Nanobody mutations against a helix-turn-helix DNA binding protein

The target was a helix-turn-helix DNA binding protein with this sequence: MPEKRPPEYTEGLGELIRAHRNYIGLSSHSMAFKLGMKPKSFSDIEIGRSACPPGLIDSILGVIEEFDRDVEKVIDVAKDSQASEDNPFEMPVRDDPRADWQRAVIGRAAVDSGLILPILVGDRQPRRS

Its site spanned helices, a short strand and nearby loops, and the starting nanobody was: EVQLVESGGGLVQAGGSLRLSCAASGFTKEIIYSGWYRQAPGKQRVVVASIIGGDKIYYPDSVKGRFTISRDNAKNTVYLQMNSLKPEDTAVYYCAKLTLDSEGFELHWGQGTQVTVSS

Backbone model:
Amino acid sequence: MPEKRPPEYTEGLGELIRAHRNYIGLSSHSMAFKLGMKPKSFSDIEIGRSACPPGLIDSILGVIEEFDRDVEKVIDVAKDSQASEDNPFEMPVRDDPRADWQRAVIGRAAVDSGLILPILVGDRQPRRS
Amino acid sequence: EVQLVESGGGLVQAGGSLRLSCAASGFTKEIIYSGWYRQAPGKQRVVVASIIGGDKIYYPDSVKGRFTISRDNAKNTVYLQMNSLKPEDTAVYYCAKLTLDSEGFELHWGQGTQVTVSS
Repeated sequence: MPEKRPPEYTEGLGELIRAHRNYIGLSSHSMAFKLGMKPKSFSDIEIGRSACPPGLIDSILGVIEEFDRDVEKVIDVAKDSQASEDNPFEMPVRDDPRADWQRAVIGRAAVDSGLILPILVGDRQPRRS
Repeated sequence: EVQLVESGGGLVQAGGSLRLSCAASGFTKEIIYSGWYRQAPGKQRVVVASIIGGDKIYYPDSVKGRFTISRDNAKNTVYLQMNSLKPEDTAVYYCAKLTLDSEGFELHWGQGTQVTVSS
């Protein structure tokens, strides 16, 4: 009978991880936040500086499932409201790094349903360089 | 703790009016959507009025012109004014709110209030 082994760190998964993040449309910082990771730790794995720890891919798949559920909630609310091409469901979006998840979900829901019009709202502090 | 409490339901004759209230308490996240839904026995729950953001309102054709959603910011309460009621408006009416923060979207429901329209 094969013995159970500890999970191993895996090299070479950075671009696959980035592809999953790009599927959602989150910034690296926002994805790290969702995963409970420090932003530098996550970005080092994506760029290939660090190996992928055991369990990270499964955690990323969980974030994608959460994203898909949120997209469905937003589409369902728009459909419930009987939005149409002539009277789209106008959803507020903030141009704020803390709203990356909101923006990603509403954007996907808009593209997938054709019923939602994202509308930029609220104040945003200018970034300084 | 987040709570939505509906009130104002009851028995009313066809042609009559009722005003439903949805009092919200304990919300700390941004509320981007408020809606009134109804569910008749054996039927699916359907929307009868909704407001998204602060200013866009939706009604299905079956209630347009008879139902009006409004809110009172001072009381943190959303209302549904129902006029020219018909027996087919008989249902349990629910208040719903969609919230969001950095962790995601959440849809909150009240317990419902019964509206019965008799001929």

Residues are numbered sequentially along each chain, not by an antibody scheme. All structures and binding outcomes here were computed rather than measured.

The target's helices supplied nonpolar Phe33, Val74, Val77, Trp101, Val105 and Ile106, among polar residues such as Asp70, Asp80 and Gln102. Its strand ran from Phe89 to Pro92. The nanobody's CDR1 and CDR2 lay mainly along the strand, its framework met target Asp80, and CDR3 reached the helices. Each variant was made from and compared with the template, the best design up to that point.

1. p.Phe105Tyr was predicted to weaken binding greatly, and the template was retained. In CDR3, Phe105 had nestled against target Asp70, Val74, Trp101, Gln102, Val105 and Ile106, but the variant could not be placed reliably. Tyrosine adds only a hydroxyl, which suggests that this largely nonpolar pocket lacked room or a hydrogen-bond partner for it.

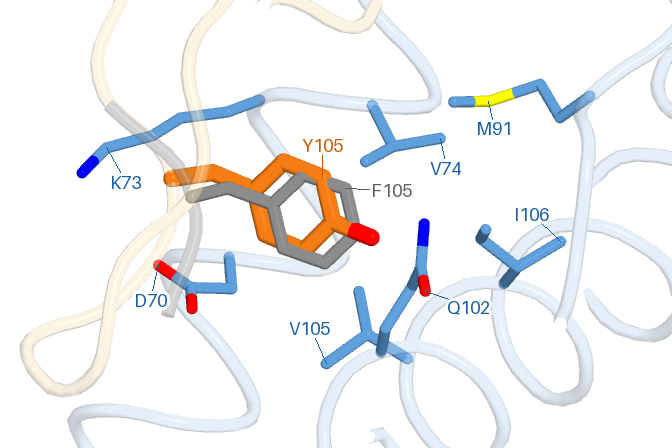
The p.Phe105Tyr site, with the old side chain gray, the new one orange, and target residues including Val74, Val105 and Ile106 blue. Here and below, any dashes link polar atoms that lie close in one sampled model; only those that persist from model to model count as bonds in the text.

2. p.Glu30Gln/p.Ile32Lys/p.Tyr33Ile came out far behind in the prediction. In the template's CDR1, Glu30 formed a salt bridge with target Arg94, Ile32 touched target Pro92, and Tyr33 lay against target Val77 and Phe89. No dependable pose emerged. Losing the charge pair, putting a charge beside proline or removing the ring could each have contributed.

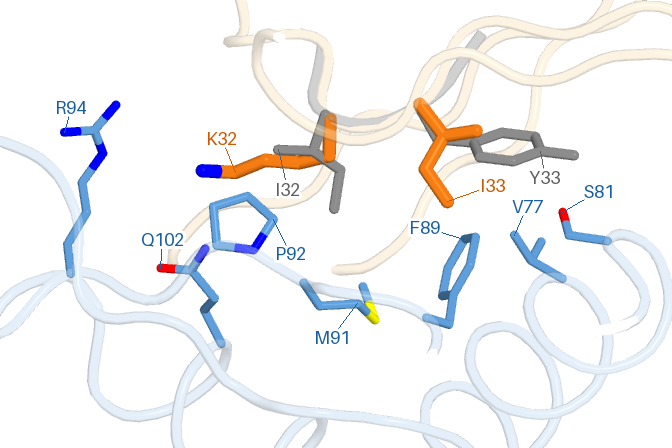
p.Tyr33Ile and p.Ile32Lys laid onto the template's pose, near target Val77, Phe89 and Pro92.

3. p.Ser50His/p.Tyr58Trp/p.Phe105Met gave a large predicted loss. In CDR2, Ser50 had hydrogen-bonded to target Ser81, and Tyr58 to the backbone of target Pro88 and Glu90. Both became bulkier while CDR3 lost its pocket-filling ring, but the pose was too uncertain to show which change mattered.

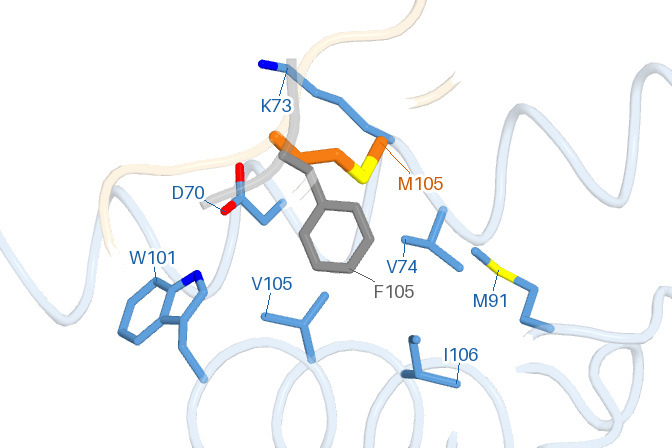
p.Phe105Met among target Val74, Trp101, Val105 and Ile106.

4. With p.Tyr58Ala/p.Glu103Asp/p.Phe105Asp, predicted affinity decreased sharply. The binder's Tyr58 side chain was cut back, and Glu103, whose backbone had bonded to target Lys34, was shortened. No reliable complex resulted. A carboxylate in the nonpolar pocket of binder Phe105 was a plausible liability, since burying charge is costly, but it was not tested alone.

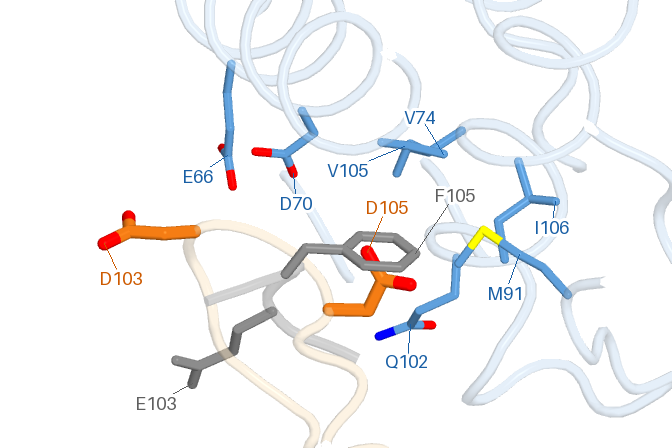
p.Phe105Asp and p.Glu103Asp with target Glu66, Asp70, Val74 and Ile106.

5. p.Ser50Gln/p.Tyr58Trp/p.Glu103Arg was predicted to be very harmful. Binder Ser50 and Tyr58 had both met target Ser81, so larger replacements may have crowded that region, while binder position 103 reversed its charge near target Lys34. Without a trustworthy pose, the cause remained open.

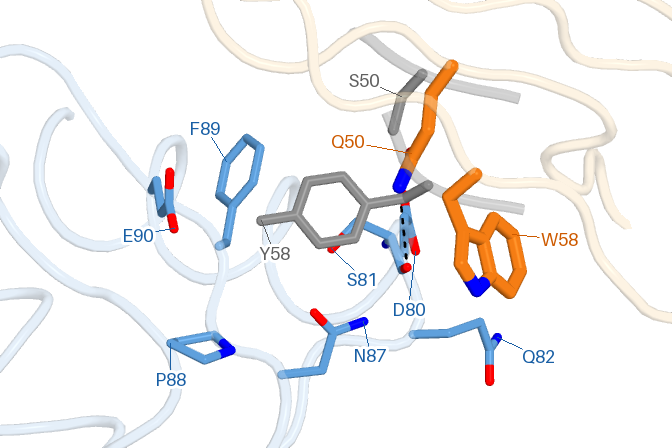
p.Tyr58Trp and p.Ser50Gln beside target Ser81, Asn87, Pro88 and Phe89.

6. p.Tyr33Leu/p.Lys56Glu/p.Ser102Trp fell far behind in the prediction. In CDR2, Lys56 had hydrogen-bonded to target Asn87 and formed a salt bridge with target Glu90, which a glutamate might repel. The binder also lost the Tyr33 ring and gained bulk where Ser102 had only grazed the target. The variant's placement was unresolved.

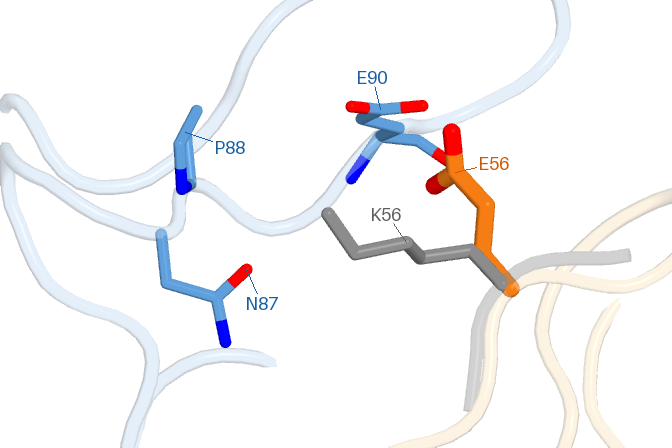
p.Lys56Glu laid onto the template's pose, with target Asn87, Pro88 and Glu90.

7. p.Leu98Phe was predicted to strengthen binding, and this variant became the template. Leu98 in CDR3 had made no steady contact, whereas phenylalanine reached target Val77 and Met91, probably filling a nonpolar gap. Binder Leu100 gained contacts with target Val105 and Ile106 and a backbone hydrogen bond to Gln102. In exchange, backbone bonds from the binder to target Lys34 and Lys73 disappeared, as did the packing of binder Tyr37 against target Asp80.

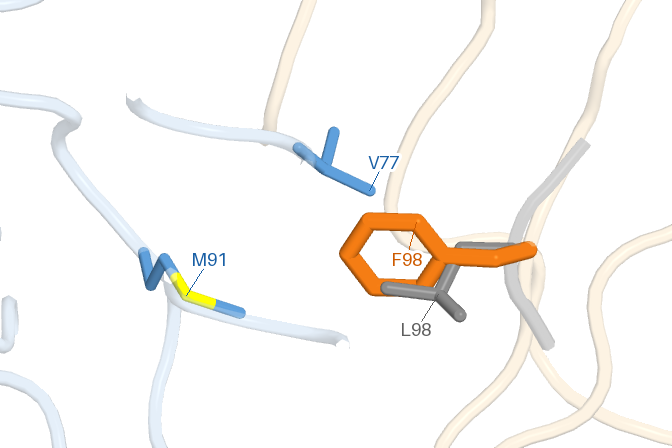
p.Leu98Phe with target Val77 and Met91.

8. p.Tyr58Ala/p.Glu103Trp/p.Gly104Ser came out ahead in the prediction and was carried into the template. In CDR3, Glu103 had only brushed the surface, but tryptophan lay against target Ser30, Phe33, Lys34 and Trp101. Binder Ala58 traded the tyrosine's contacts for one with target Gln82, and binder Ser104 made no steady contact. The pose shifted, bringing binder Ile32 onto target Phe89 and breaking the bond from binder Ser50 to target Ser81. An indole covering an aromatic patch could explain the gain, although no mutation was isolated.

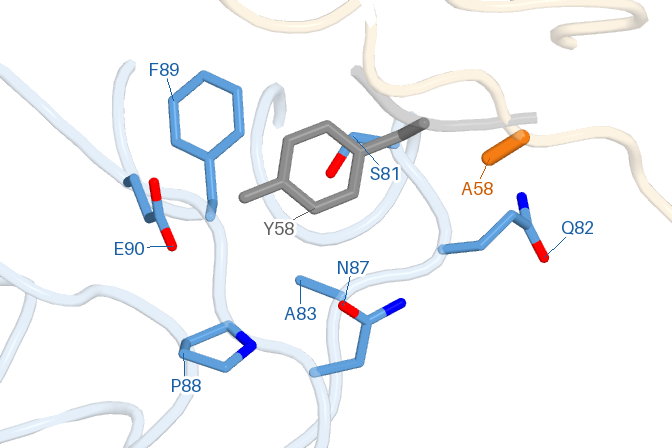
p.Tyr58Ala near target Ser81, Gln82, Pro88 and Phe89.

9. Predicted affinity decreased with p.Ile32Leu, which was not kept. Ile32 in CDR1 had touched target Phe89, Met91 and Pro92, while leucine reached only Pro92. A backbone bond between binder Ser102 and target Gln102 was also lost, though CDR3 gained some packing. Since the side chains are isomers, isoleucine's branching apparently fitted the strand better.

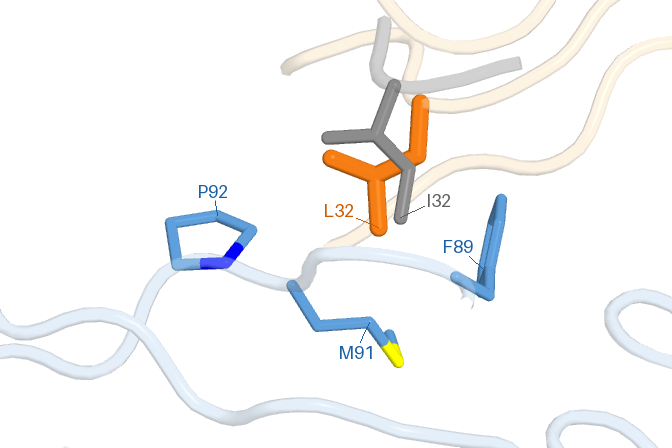
p.Ile32Leu against target Phe89, Met91 and Pro92.

10. p.Ile32Met/p.Tyr33Asn/p.Asp101Tyr brought a large predicted loss. The nanobody adopted a different pose, in which neither mutated CDR1 residue held a steady contact. Binder Asp101 had bonded through its backbone to target Gln102; tyrosine instead met target Asp96, Arg98 and Ala99. That loop contact seemingly could not replace the nonpolar contacts around target Phe89.

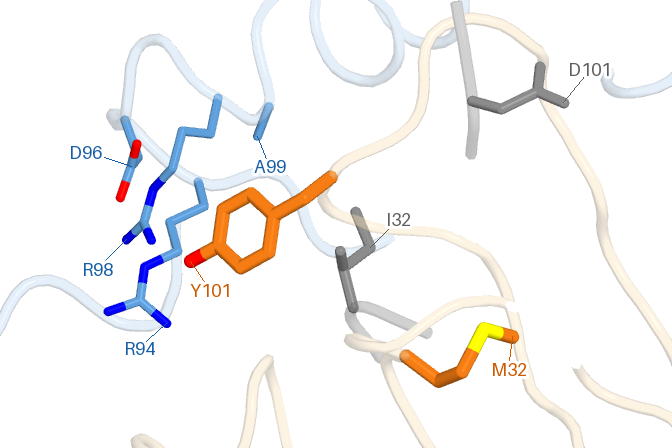
p.Asp101Tyr and p.Ile32Met, with the old binder laid onto the new pose, near target Arg94, Asp96, Arg98 and Ala99.

11. p.Ser102Asp was predicted to be harmless, with no clear gain, so the template stood. This CDR3 residue kept its backbone bond to target Gln102 and added a salt bridge with target Arg94 and contact with Ala99. The extra contacts did not explain the tie; perhaps the charge pair only repaid the cost of displacing water.

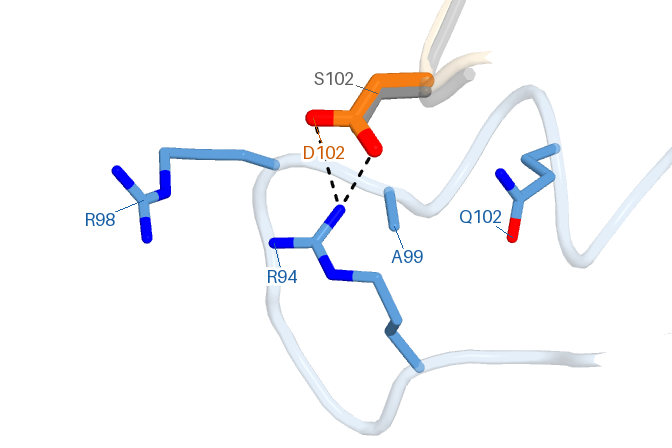
p.Ser102Asp with target Arg94, Arg98, Ala99 and Gln102.

12. p.Lys56Ile/p.Ser102Gly/p.Phe105Leu was predicted to weaken binding severely. Binder Lys56 had hydrogen-bonded to target Asn87 and the Pro88 backbone, which an isoleucine side chain cannot do. Glycine may have loosened CDR3, and leucine may have underfilled the helical pocket, but no credible pose was available to check either idea.

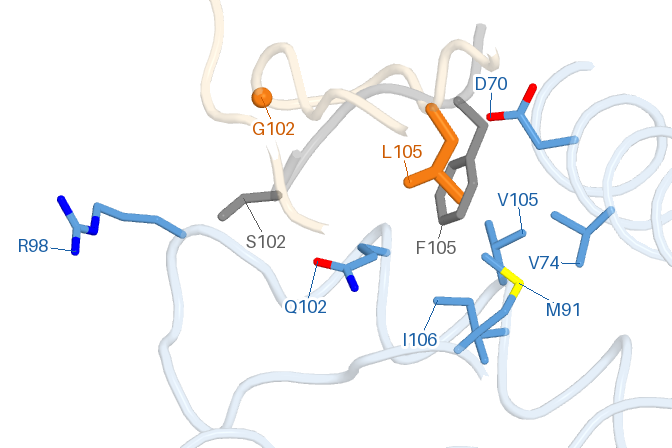
p.Phe105Leu and p.Ser102Gly near target Val74, Gln102, Val105 and Ile106.

13. p.Phe98Val on its own caused a large predicted loss. In the template, Phe98 rested against target Lys73, Val74 and Val77; with valine, the binder had no well-defined placement. Valine, like the original leucine, was probably too small to bridge the gap to this helix.

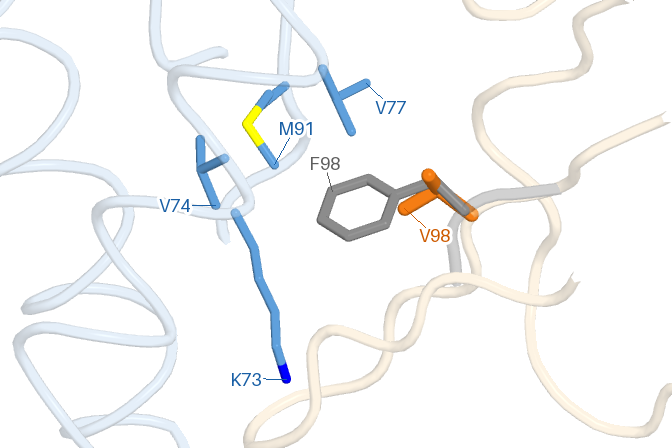
p.Phe98Val laid onto the template's pose, with target Lys73, Val74, Val77 and Met91.

14. p.Asp55Ile/p.Asp101Trp/p.Phe105Leu came out far behind in the prediction. Binder Leu105 held only target Asp70, giving up the nonpolar pocket. The binder's new Trp101 met target Arg94, Asp96 and Arg98 in place of the backbone bond to Gln102, and CDR2 position 55 still lacked steady contact. The pose shifted, and CDR1 lost contacts with target Val77, Ser81 and Phe89. Reduced nonpolar burial was a likely cause.

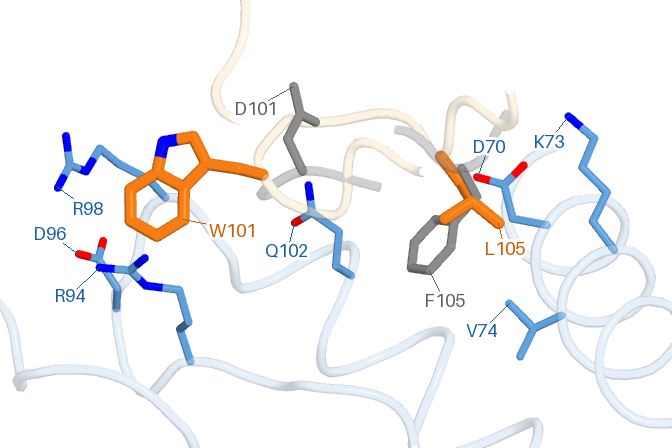
p.Phe105Leu and p.Asp101Trp with target Asp70, Val74, Arg94 and Arg98.

15. p.Tyr33Met/p.Gly53Asn/p.Gly54Asn left predicted affinity about the same and was not adopted. Binder Met33 kept the contact with target Val77 but not those with Ser81 and Phe89. The CDR2 asparagines merely skimmed target Pro92 and Glu90, suggesting that they sat at a tolerant rim.

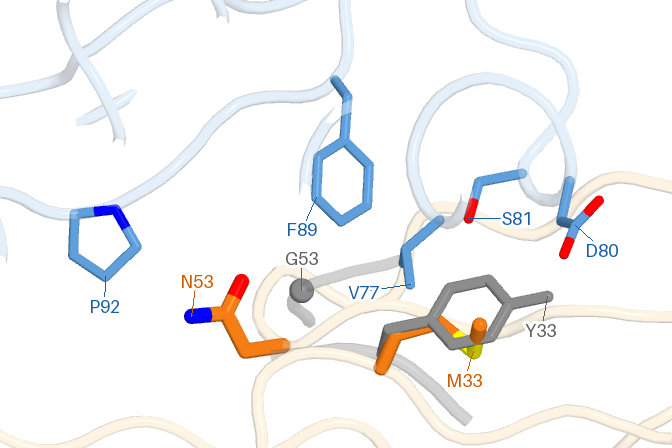
p.Tyr33Met and p.Gly53Asn near target Val77, Phe89 and Pro92.

16. p.Tyr59Asn came out level in the prediction, leaving the template in place. Either residue at this CDR2 position made only glancing contact with target Gln82, so the ring probably contributed little. Binder Ser50 lost its hydrogen bond to the target Asp80 backbone without evident cost.

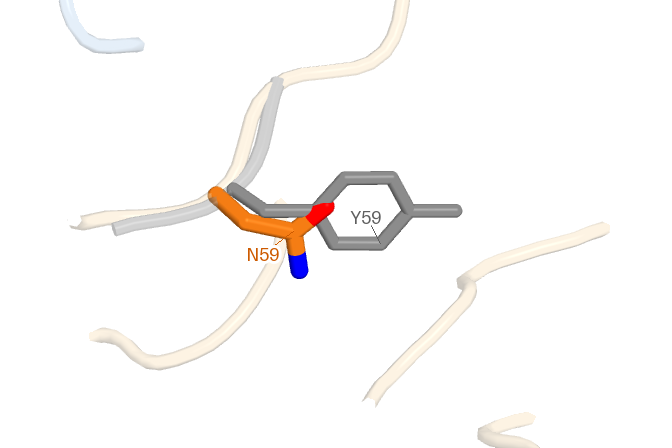
p.Tyr59Asn, with no target residue close enough to be drawn.

17. p.Tyr33Met alone was predicted to be harmless but no improvement, and was not kept. Methionine preserved the CDR1 contacts with target Val77 and Phe89 while losing Ser81, and binder Phe98 drew away from target Lys73. A flexible nonpolar chain could apparently stand in for the ring.

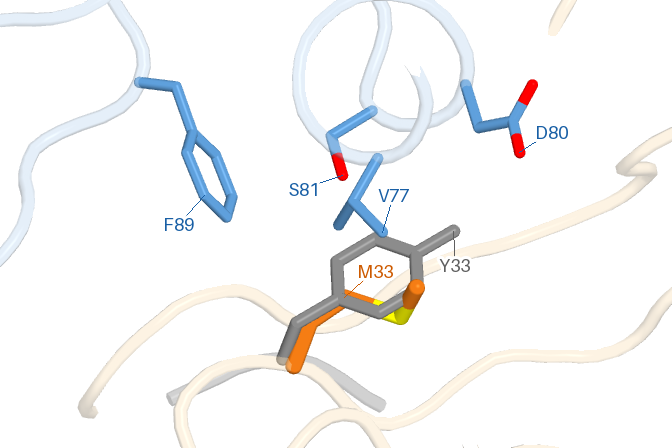
p.Tyr33Met with target Val77, Asp80, Ser81 and Phe89.

The best design was variant 8, carrying p.Tyr58Ala/p.Leu98Phe/p.Glu103Trp/p.Gly104Ser. It came out far ahead of the starting nanobody in the prediction, with a confidently modelled interface.

Its sequence was: EVQLVESGGGLVQAGGSLRLSCAASGFTKEIIYSGWYRQAPGKQRVVVASIIGGDKIAYPDSVKGRFTISRDNAKNTVYLQMNSLKPEDTAVYYCAKFTLDSWSFELHWGQGTQVTVSS

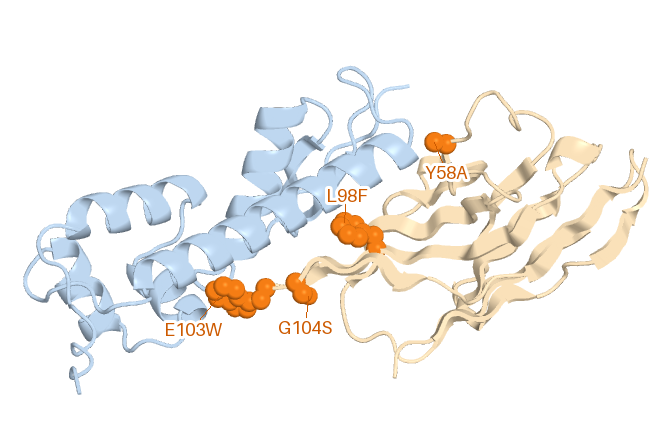
The final complex, with the target pale blue, the binder pale orange, and side chains that differ from the start as orange spheres.

Overall, the predictions favored an aromatic CDR3 against the target's helices. The clearest evidence was for binder Phe98 beside target Val74 and Val77, and binder Phe105 beside target Val74, Val105 and Ile106. Binder Trp103 over target Phe33 and Trp101 was favored too, though only tested together with Ala58 and Ser104. In CDR1, isoleucine was preferred at 32, against the target strand, while 33 accepted tyrosine or methionine. Binder Glu30, Tyr37, Ser50 and Lys56 supplied the surrounding polar contacts, but their individual worth was not established.

The predictions disfavored a small aliphatic residue at binder position 98, an added hydroxyl at 105 and leucine at 32. Every combination that removed the ring at 105 or put an aromatic residue at 101 also fared badly. Polar replacements at binder positions 53, 54, 59 and 102 were tolerated but brought no predicted gain, even when they added a salt bridge.